# Substitutions in a nanobody against Acidobacteriota glutaredoxin 2

Target, glutaredoxin 2 from Acidobacteriota: MKPRVTLYTRAGCCLCDEAKHVISEAHAHADFEYEELDIDSDPDLLRLYNDEVPVIAINRVKAFKYRVNMNDFLKKLAARA

Starting nanobody binder, numbered sequentially along the chain: QVQLQESGGGLVQAGGSLRLSCAASGNTDNILESGWYRQAPGKEREFVASILGSSYTEYADSVKGRFTISRDNAKNTVYLQMNSLKPEDTAVYYCAVGTPDTAPNSEYFAYWGQGTQVTVSS

Structure prediction before any mutation:
């Protein structure tokens, strides 16, 4: 099954931009679906993730918070595939 | 723990409408996603619709344009509005929820209702 990667993010978030870069480069090494969800546009996501972004989930389950490196990302992606 | 109770099923003529409800109780603040699945006799359970948070919806191709999922957080209730019903929609409909802290090796939708029967006559 192709894993689904979700980035919970908000506007003006430098750490979120760094996480996006790692995920973007990871497409050269793995096949996965990717979506970005803005927590400020959804009251339930804001309640769950306020003060915690960026959060990366793989198949809906939290995987990383704030910072991620390529090796750790690819390792968890493979383990959860 | 989260407990789920479906209601609103019944018998309806083709072309008709039903609205299913899924009331959640217990530790509901950690709910990330709510969904509807259905199972017809002799078939595998299949995805119908989901809502992540209160606004991010997905639908199976077979129900797009006919079904609408929505969530009322004040009542901890998820709805499935089913319009233009067809005999092929006949099934037991289950609601399910997932949380962001589910263990990776477990099924993400860990809490399920008991199901409600929907029967669409031709």

All structures and binding effects below were predicted by computation, not measured in the laboratory.

## D29Q, Y56S and P104F

Predicted binding deteriorated sharply after D29Q, Y56S and P104F, and the starting design remained the running best. The variant could not be placed reliably. Binder Tyr56, in CDR2, had rested against target Leu37, Asp42 and Leu45 and hydrogen-bonded to Ser41 and the Asp38 backbone. Serine was probably too short to cover that surface, although the other substitutions also altered contacting residues.

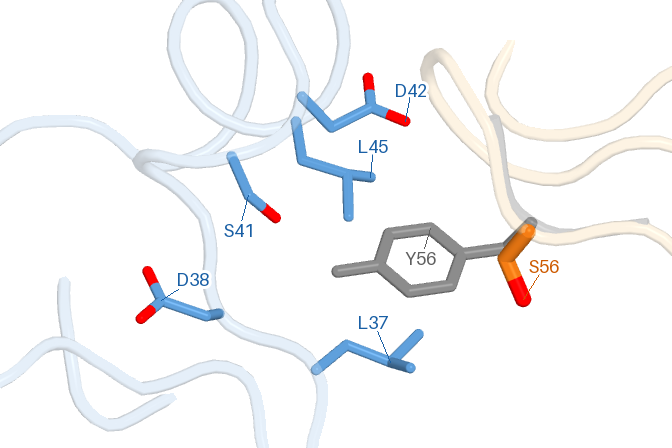
Y56S laid onto the earlier pose, with the old side chain gray, the new one orange, and target Leu37, Asp38, Ser41, Asp42 and Leu45 blue. Only one of the repeated predictions is pictured each time, with dashes for its possible hydrogen bonds; the text goes by what most predictions agree on, which may be fewer bonds.

## D29Q, L32F and Y56S

Following D29Q, L32F and Y56S, the binder was expected to bind far less tightly. Again no dependable pose emerged. Phenylalanine may have crowded the contact between CDR1 Leu32 and target Leu48, but the two substitutions shared with the previous variant were equally plausible causes.

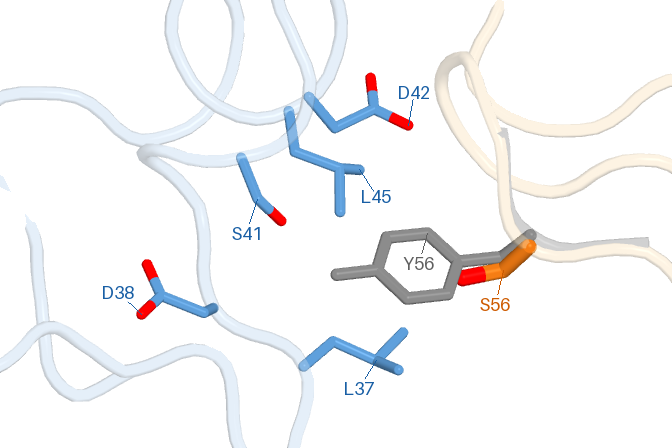
Y56S laid onto the earlier pose, near target Leu37, Asp38, Ser41, Asp42 and Leu45.

## L52F and Y56W

Carrying L52F and Y56W, the binder formed a much weaker predicted interaction. Its position was uncertain. Binder Leu52 and Tyr56 had both leaned on target Leu37 and Leu45, so enlarging them together may have overfilled this hydrophobic patch.

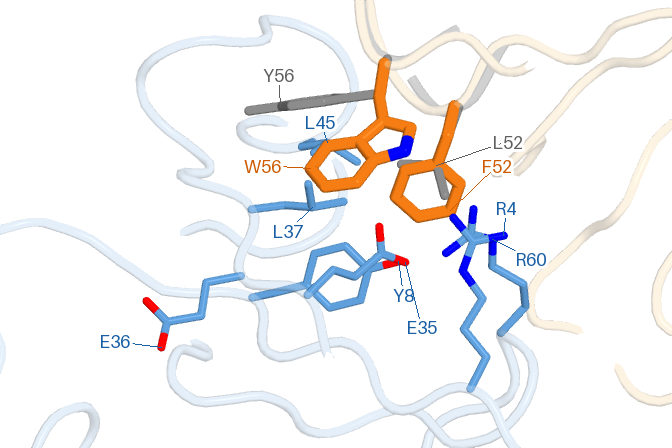
Y56W and L52F laid onto the earlier pose, near target Leu37, Leu45 and Arg60.

## E33Y, E58D and N105E

With E33Y, E58D and N105E, the modelled hold on the target loosened. Binder Glu33 and Glu58 had both formed salt bridges to target Arg60. Tyr33 merely lay against that arginine, while the shorter Asp58 bridged only to target Arg4. Binder Pro104 and Tyr108 also lost their contacts, and position 105 stayed unengaged. Removing the negative charge around Arg60 was a likely cost.

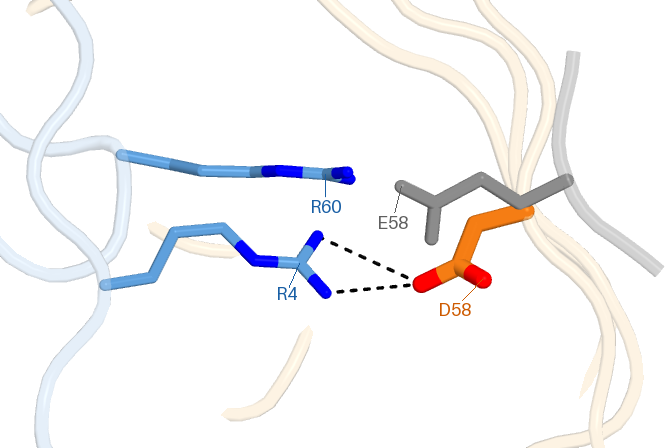
E58D with target Arg4 and Arg60.

## I31L, S54N and T102S

Predicted binding with I31L, S54N and T102S worsened. CDR2 Ser54 had hydrogen-bonded to target Asp42 and Asp44 through both backbone and side chain. Asn54 kept only the backbone bond to Asp42 and lay against target Pro43, suggesting that a small hydroxyl suited this acidic spot better. Binder Leu52 also left target Leu37, while positions 31 and 102 remained marginal.

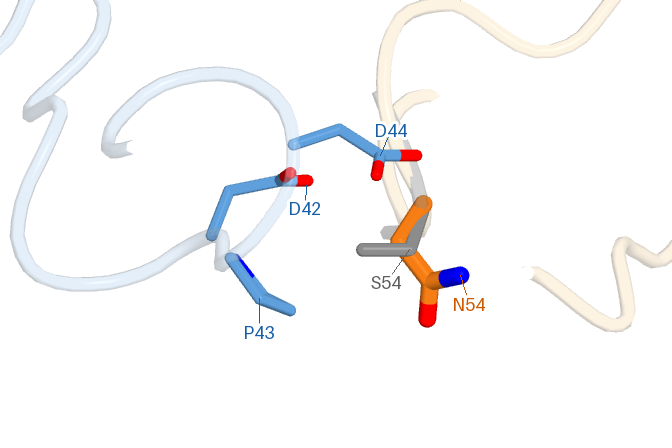
S54N with target Asp42, Pro43 and Asp44.

## D29E, I31D and L52V

After D29E, I31D and L52V, computed binding deteriorated greatly. No reliable complex was obtained. Valine shortened the side chain that had reached target Leu37, Leu45 and Arg60, and Asp31 brought a charge near the hydrophobic target Leu48. Either could have contributed.

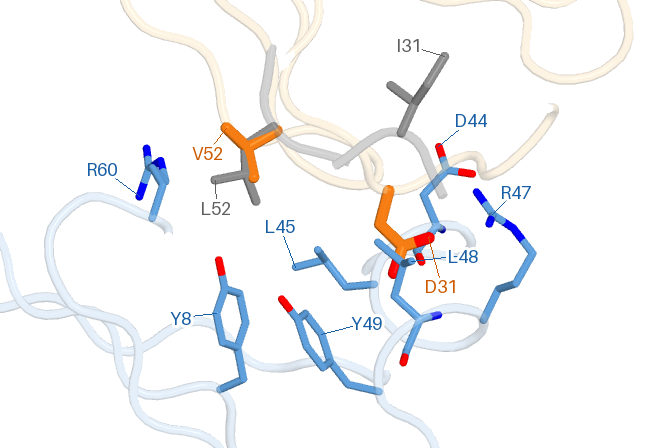
L52V and I31D laid onto the earlier pose, near target Leu45, Arg47, Leu48 and Arg60.

## Y56W, P104G and Y108N

Following Y56W, P104G and Y108N, the binder was predicted to bind much less tightly. Its placement was doubtful. Besides enlarging position 56, the variant removed the CDR3 rings of Pro104 and Tyr108, which had rested on target Arg80 and Arg60, respectively. Glycine may also have made the loop more flexible.

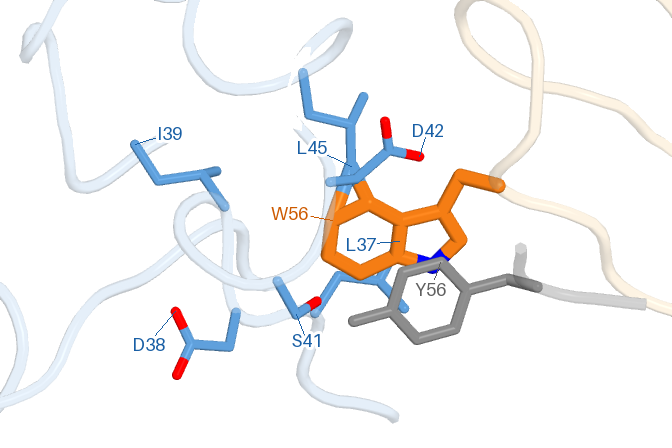
Y56W with target Leu37, Asp38, Ile39, Ser41, Asp42 and Leu45.

## G98S, S106E and E107G

Carrying G98S, S106E and E107G, the binder roughly matched the running best in predicted binding. None of these CDR3 positions engaged the target consistently, before or after, which may explain their tolerance. Binder Pro100 gained contact with target Leu48, and Pro104 with target Val61, but the starting design was retained.

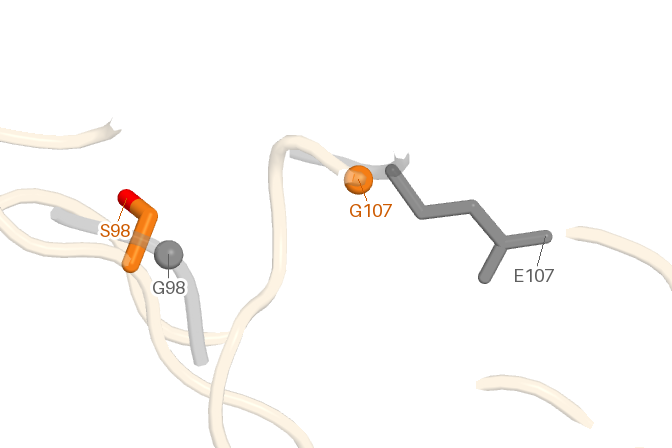
G98S and E107G, with no target residue close enough to be drawn.

## D29L, S55T and Y56H

With D29L, S55T and Y56H, the predicted hold tightened, and this variant became the running best. Leu29 preserved the backbone hydrogen bond to target Arg47, a bond that needs no particular side chain, and added contact with that arginine. Thr55 kept the hydrogen bonds to target Asp42 and also nestled against it, plausibly through its extra methyl group. Binder Arg71 gained close contact with target Asp44.

His56 still touched target Leu37 and Asp42 but gave up tyrosine's hydrogen bonds and its contact with target Leu45, and binder Leu52 withdrew from Leu37. Those contacts thus appeared dispensable here, although no single substitution could be credited with the gain.

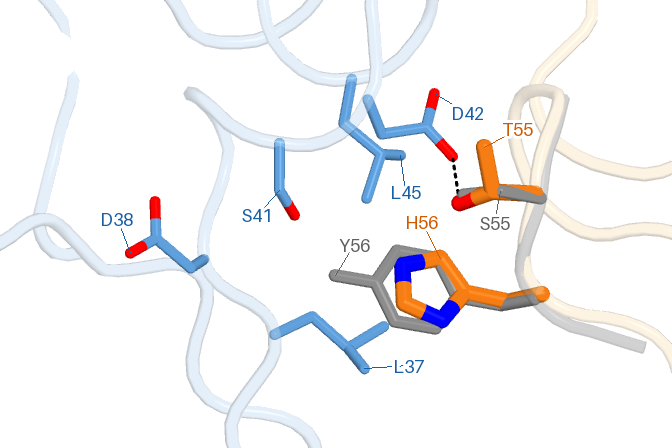
Y56H and S55T with target Leu37, Asp38, Ser41, Asp42 and Leu45.

## E58Q, T102W and Y108E

Modelled binding with E58Q, T102W and Y108E worsened markedly. Neutral Gln58 lost the salt bridge to target Arg4, and Glu108 did not replace the contact of Tyr108 with target Arg60. Binder Asp101 also lost a salt bridge to target Lys62, and Ser54 a hydrogen bond to target Asp42. Trp102 settled against target Val61, apparently without offsetting these losses.

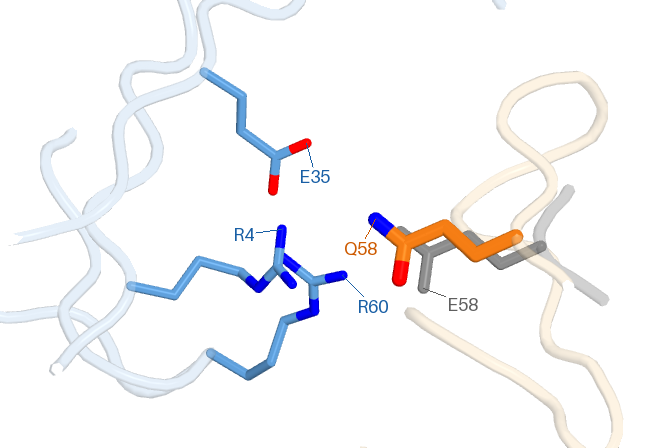
E58Q with target Arg4, Glu35 and Arg60.

## N30D, L32I and G53N

Predicted binding deteriorated substantially after N30D, L32I and G53N. The binder adopted a different pose. Leu32 had lain against target Leu48 and Tyr49, whereas Ile32 only grazed target Glu52, and Asp30 made no lasting contact. Gly53 had sat beside target Asp42, Asp44 and Leu45, perhaps with no room for a side chain, and Asn53 ended up near target Arg47 and Leu48.

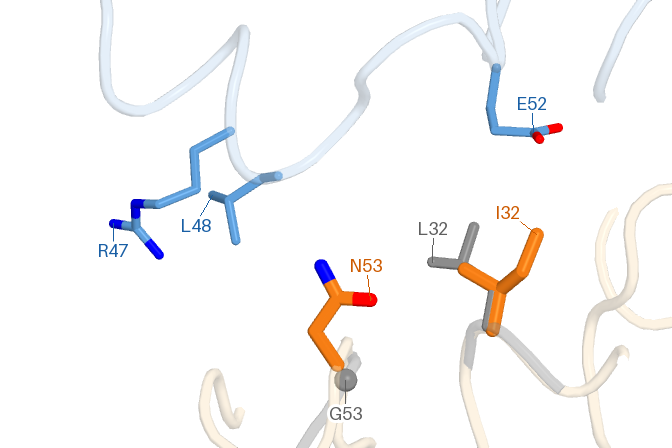
L32I and G53N with target Arg47, Leu48 and Glu52, the old binder laid onto the new pose.

## T102S and A103S

Following T102S and A103S, the binder was expected to bind more tightly, and both substitutions entered the running best. Ser102 only brushed target Val61, as threonine had, and Ser103 now did likewise. Binder Pro104 gained contact with Val61, while Asp101 lost its salt bridge to target Lys62. CDR3 may have shifted favorably, but these contacts did not clearly explain the gain.

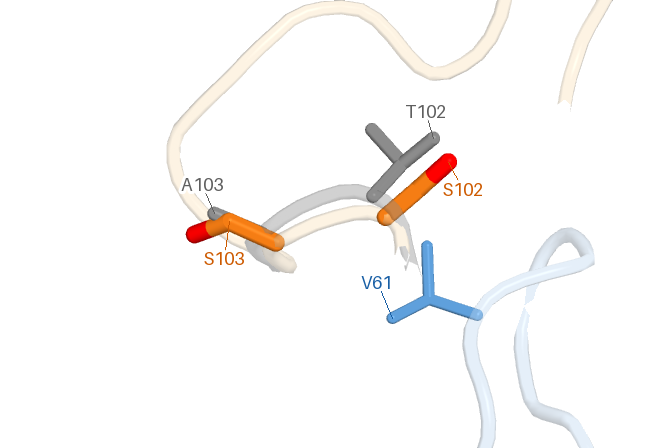
T102S and A103S with target Val61.

## L29D, H56Y and S103A

Carrying the reversions L29D, H56Y and S103A, the binder formed a far weaker predicted interaction. Asp29 kept only its backbone bond to target Arg47, and Ala103 drew away from target Val61. Binder Pro100 traded contact with target Leu48 for contact and a backbone bond with Lys62, and Pro104 left Val61. Tyr56 regained target Asp42, Leu45 and Ser41, so a richer set of contacts at this position did not ensure a better design.

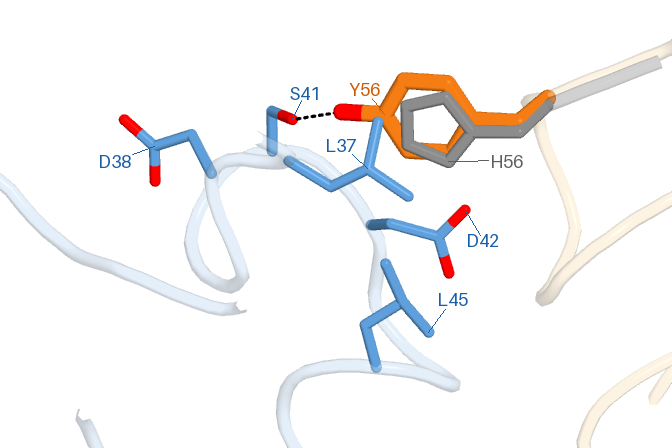
H56Y with target Leu37, Asp38, Ser41, Asp42 and Leu45.

## L29D, H56Y and S102T

With L29D, H56Y and S102T, the computed hold loosened considerably. Asp29 again lost side-chain contact with target Arg47, while Tyr56 recovered its original contacts and position 102 stayed peripheral. Binder Leu32 left target Tyr49, Ser54 lost a hydrogen bond to target Asp42, and Arg71 lost close contact with target Asp44. Together with the previous variant, this suggested that Leu29, His56 or both mattered.

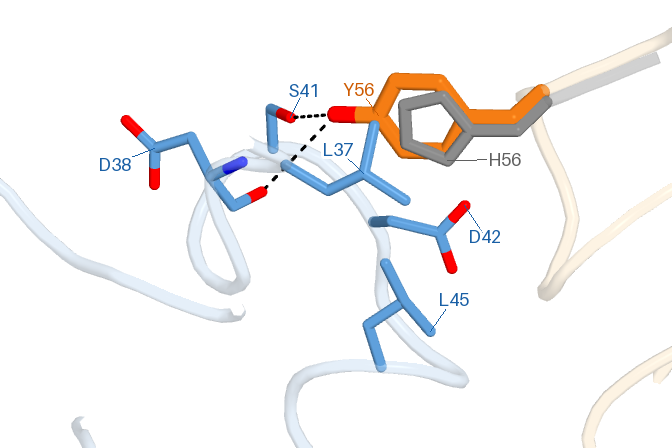
H56Y beside target Leu37, Asp38, Ser41, Asp42 and Leu45.

## G53T, S54T and S103T

Predicted binding with G53T, S54T and S103T worsened severely. The complex could not be modelled with confidence. Adjacent branched side chains at positions 53 and 54 may have distorted the CDR2 turn that had hydrogen-bonded to target Asp42 and Asp44.

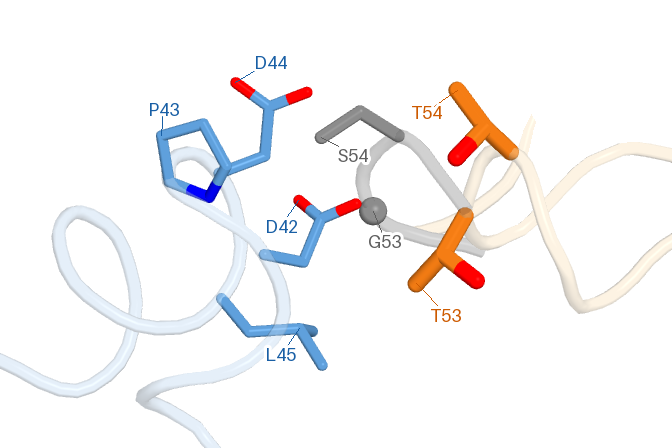
G53T and S54T with target Asp42, Pro43, Asp44 and Leu45.

## G53K and Y108S

After G53K and Y108S, expected binding deteriorated steeply. No trustworthy pose was found. Lysine might have complemented the nearby target aspartates, but its bulk probably did not fit, and Ser108 lacked the ring that had met target Arg60. Every replacement of Gly53 had accompanied a large predicted loss, though always alongside other substitutions.

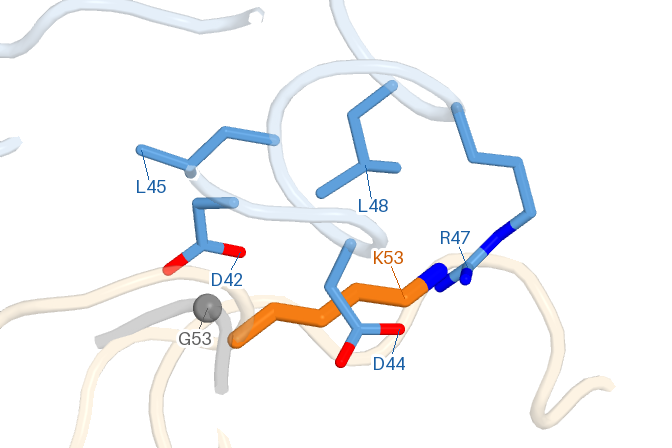
G53K laid onto the earlier pose, near target Asp42, Asp44, Leu45, Arg47 and Leu48.

## L29V, P100L and S102A

Following L29V, P100L and S102A, the binder was predicted to bind more tightly, giving a new running best. CDR3 Pro100 had contacted target Leu48, whereas Leu100 also reached Tyr49 and Lys62. Fuller coverage of this largely nonpolar surface was a plausible source of the gain. Val29 kept only the backbone bond to target Arg47, and Ala102 remained marginal.

Elsewhere, binder Tyr108 gained target Val61 and Leu32 left target Tyr49. Binder Ser54 exchanged its hydrogen bond to target Asp44 for simple contact, and Arg71 lost its close fit against that residue.

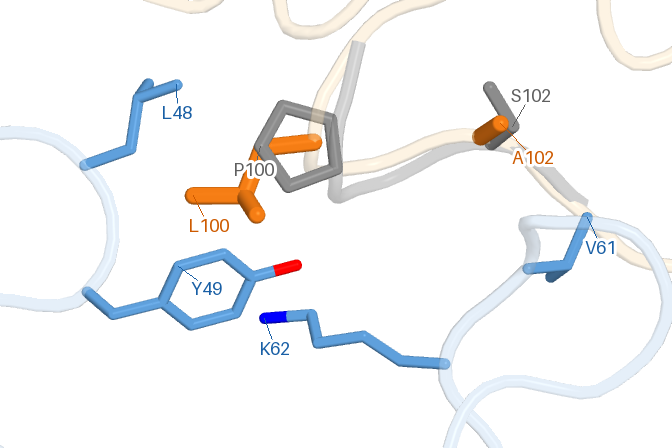
P100L and S102A with target Leu48, Tyr49, Val61 and Lys62.

## H56F and L100P

Carrying H56F and L100P, the binder formed a much weaker modelled interaction. Pro100 only skimmed the surface that leucine had covered, consistent with a role for Leu100. Binder Ser54 and Tyr108 lost contact with target Asp44 and Val61, respectively. Phe56 added target Leu45 to the contacts of histidine, but its own effect could not be separated.

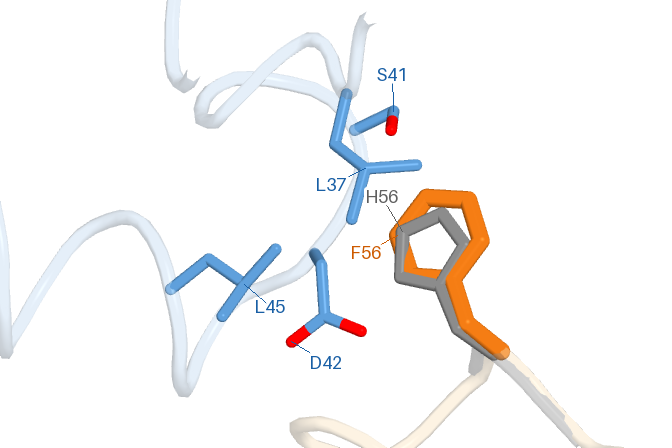
H56F with target Leu37, Ser41, Asp42 and Leu45.

## L32V, L100Y and S103F

With L32V, L100Y and S103F, the predicted hold loosened greatly. Val32 still met target Leu48, and Phe103 only grazed target Val61. Tyr100 retained leucine's partners and added hydrogen bonds to target Glu52 and Lys62. The only contact lost was that of binder His56 with target Asp42, so the contacts left the size of the decline unexplained.

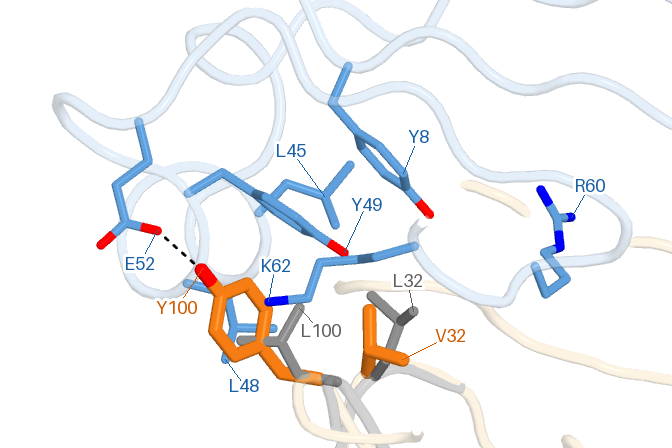
L100Y and L32V with target Leu45, Leu48, Tyr49, Glu52 and Lys62.

## The final design and what the target favored

The best design overall carried D29V, S55T, Y56H, P100L, T102A and A103S. Its interface was modelled with confidence, and its predicted binding was far better than that of the starting design.

Final sequence: QVQLQESGGGLVQAGGSLRLSCAASGNTVNILESGWYRQAPGKEREFVASILGSTHTEYADSVKGRFTISRDNAKNTVYLQMNSLKPEDTAVYYCAVGTLDASPNSEYFAYWGQGTQVTVSS

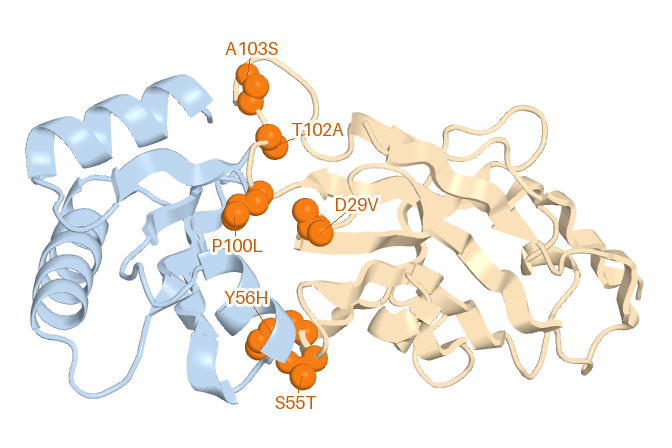
The final complex, with the target pale blue, the binder pale orange and side chains that differ from the start as orange spheres.

The predictions favored a compact CDR2 turn against target Asp42 and Asp44, with glycine at binder position 53 and small hydroxyl side chains at 54 and 55. They favored leucines at 52, 32 and 100 along target Leu45, Leu48 and Tyr49, and histidine at 56 against target Leu37 and Asp42. Binder Glu33 and Glu58 supplied negative charge for target Arg60 and Arg4, while Pro104 and Tyr108 covered target Val61, Arg80 and Arg60. The best designs had an aliphatic residue at 29, whose backbone bonded to target Arg47, and small residues at 102 and 103.

The predictions disfavored variants that added a side chain at 53, put serine or a larger ring at 56, replaced the leucines at 32, 52 or 100, removed the salt bridges, or lost the ring at 108. Because substitutions were always made in combination, each of these preferences remained an inference.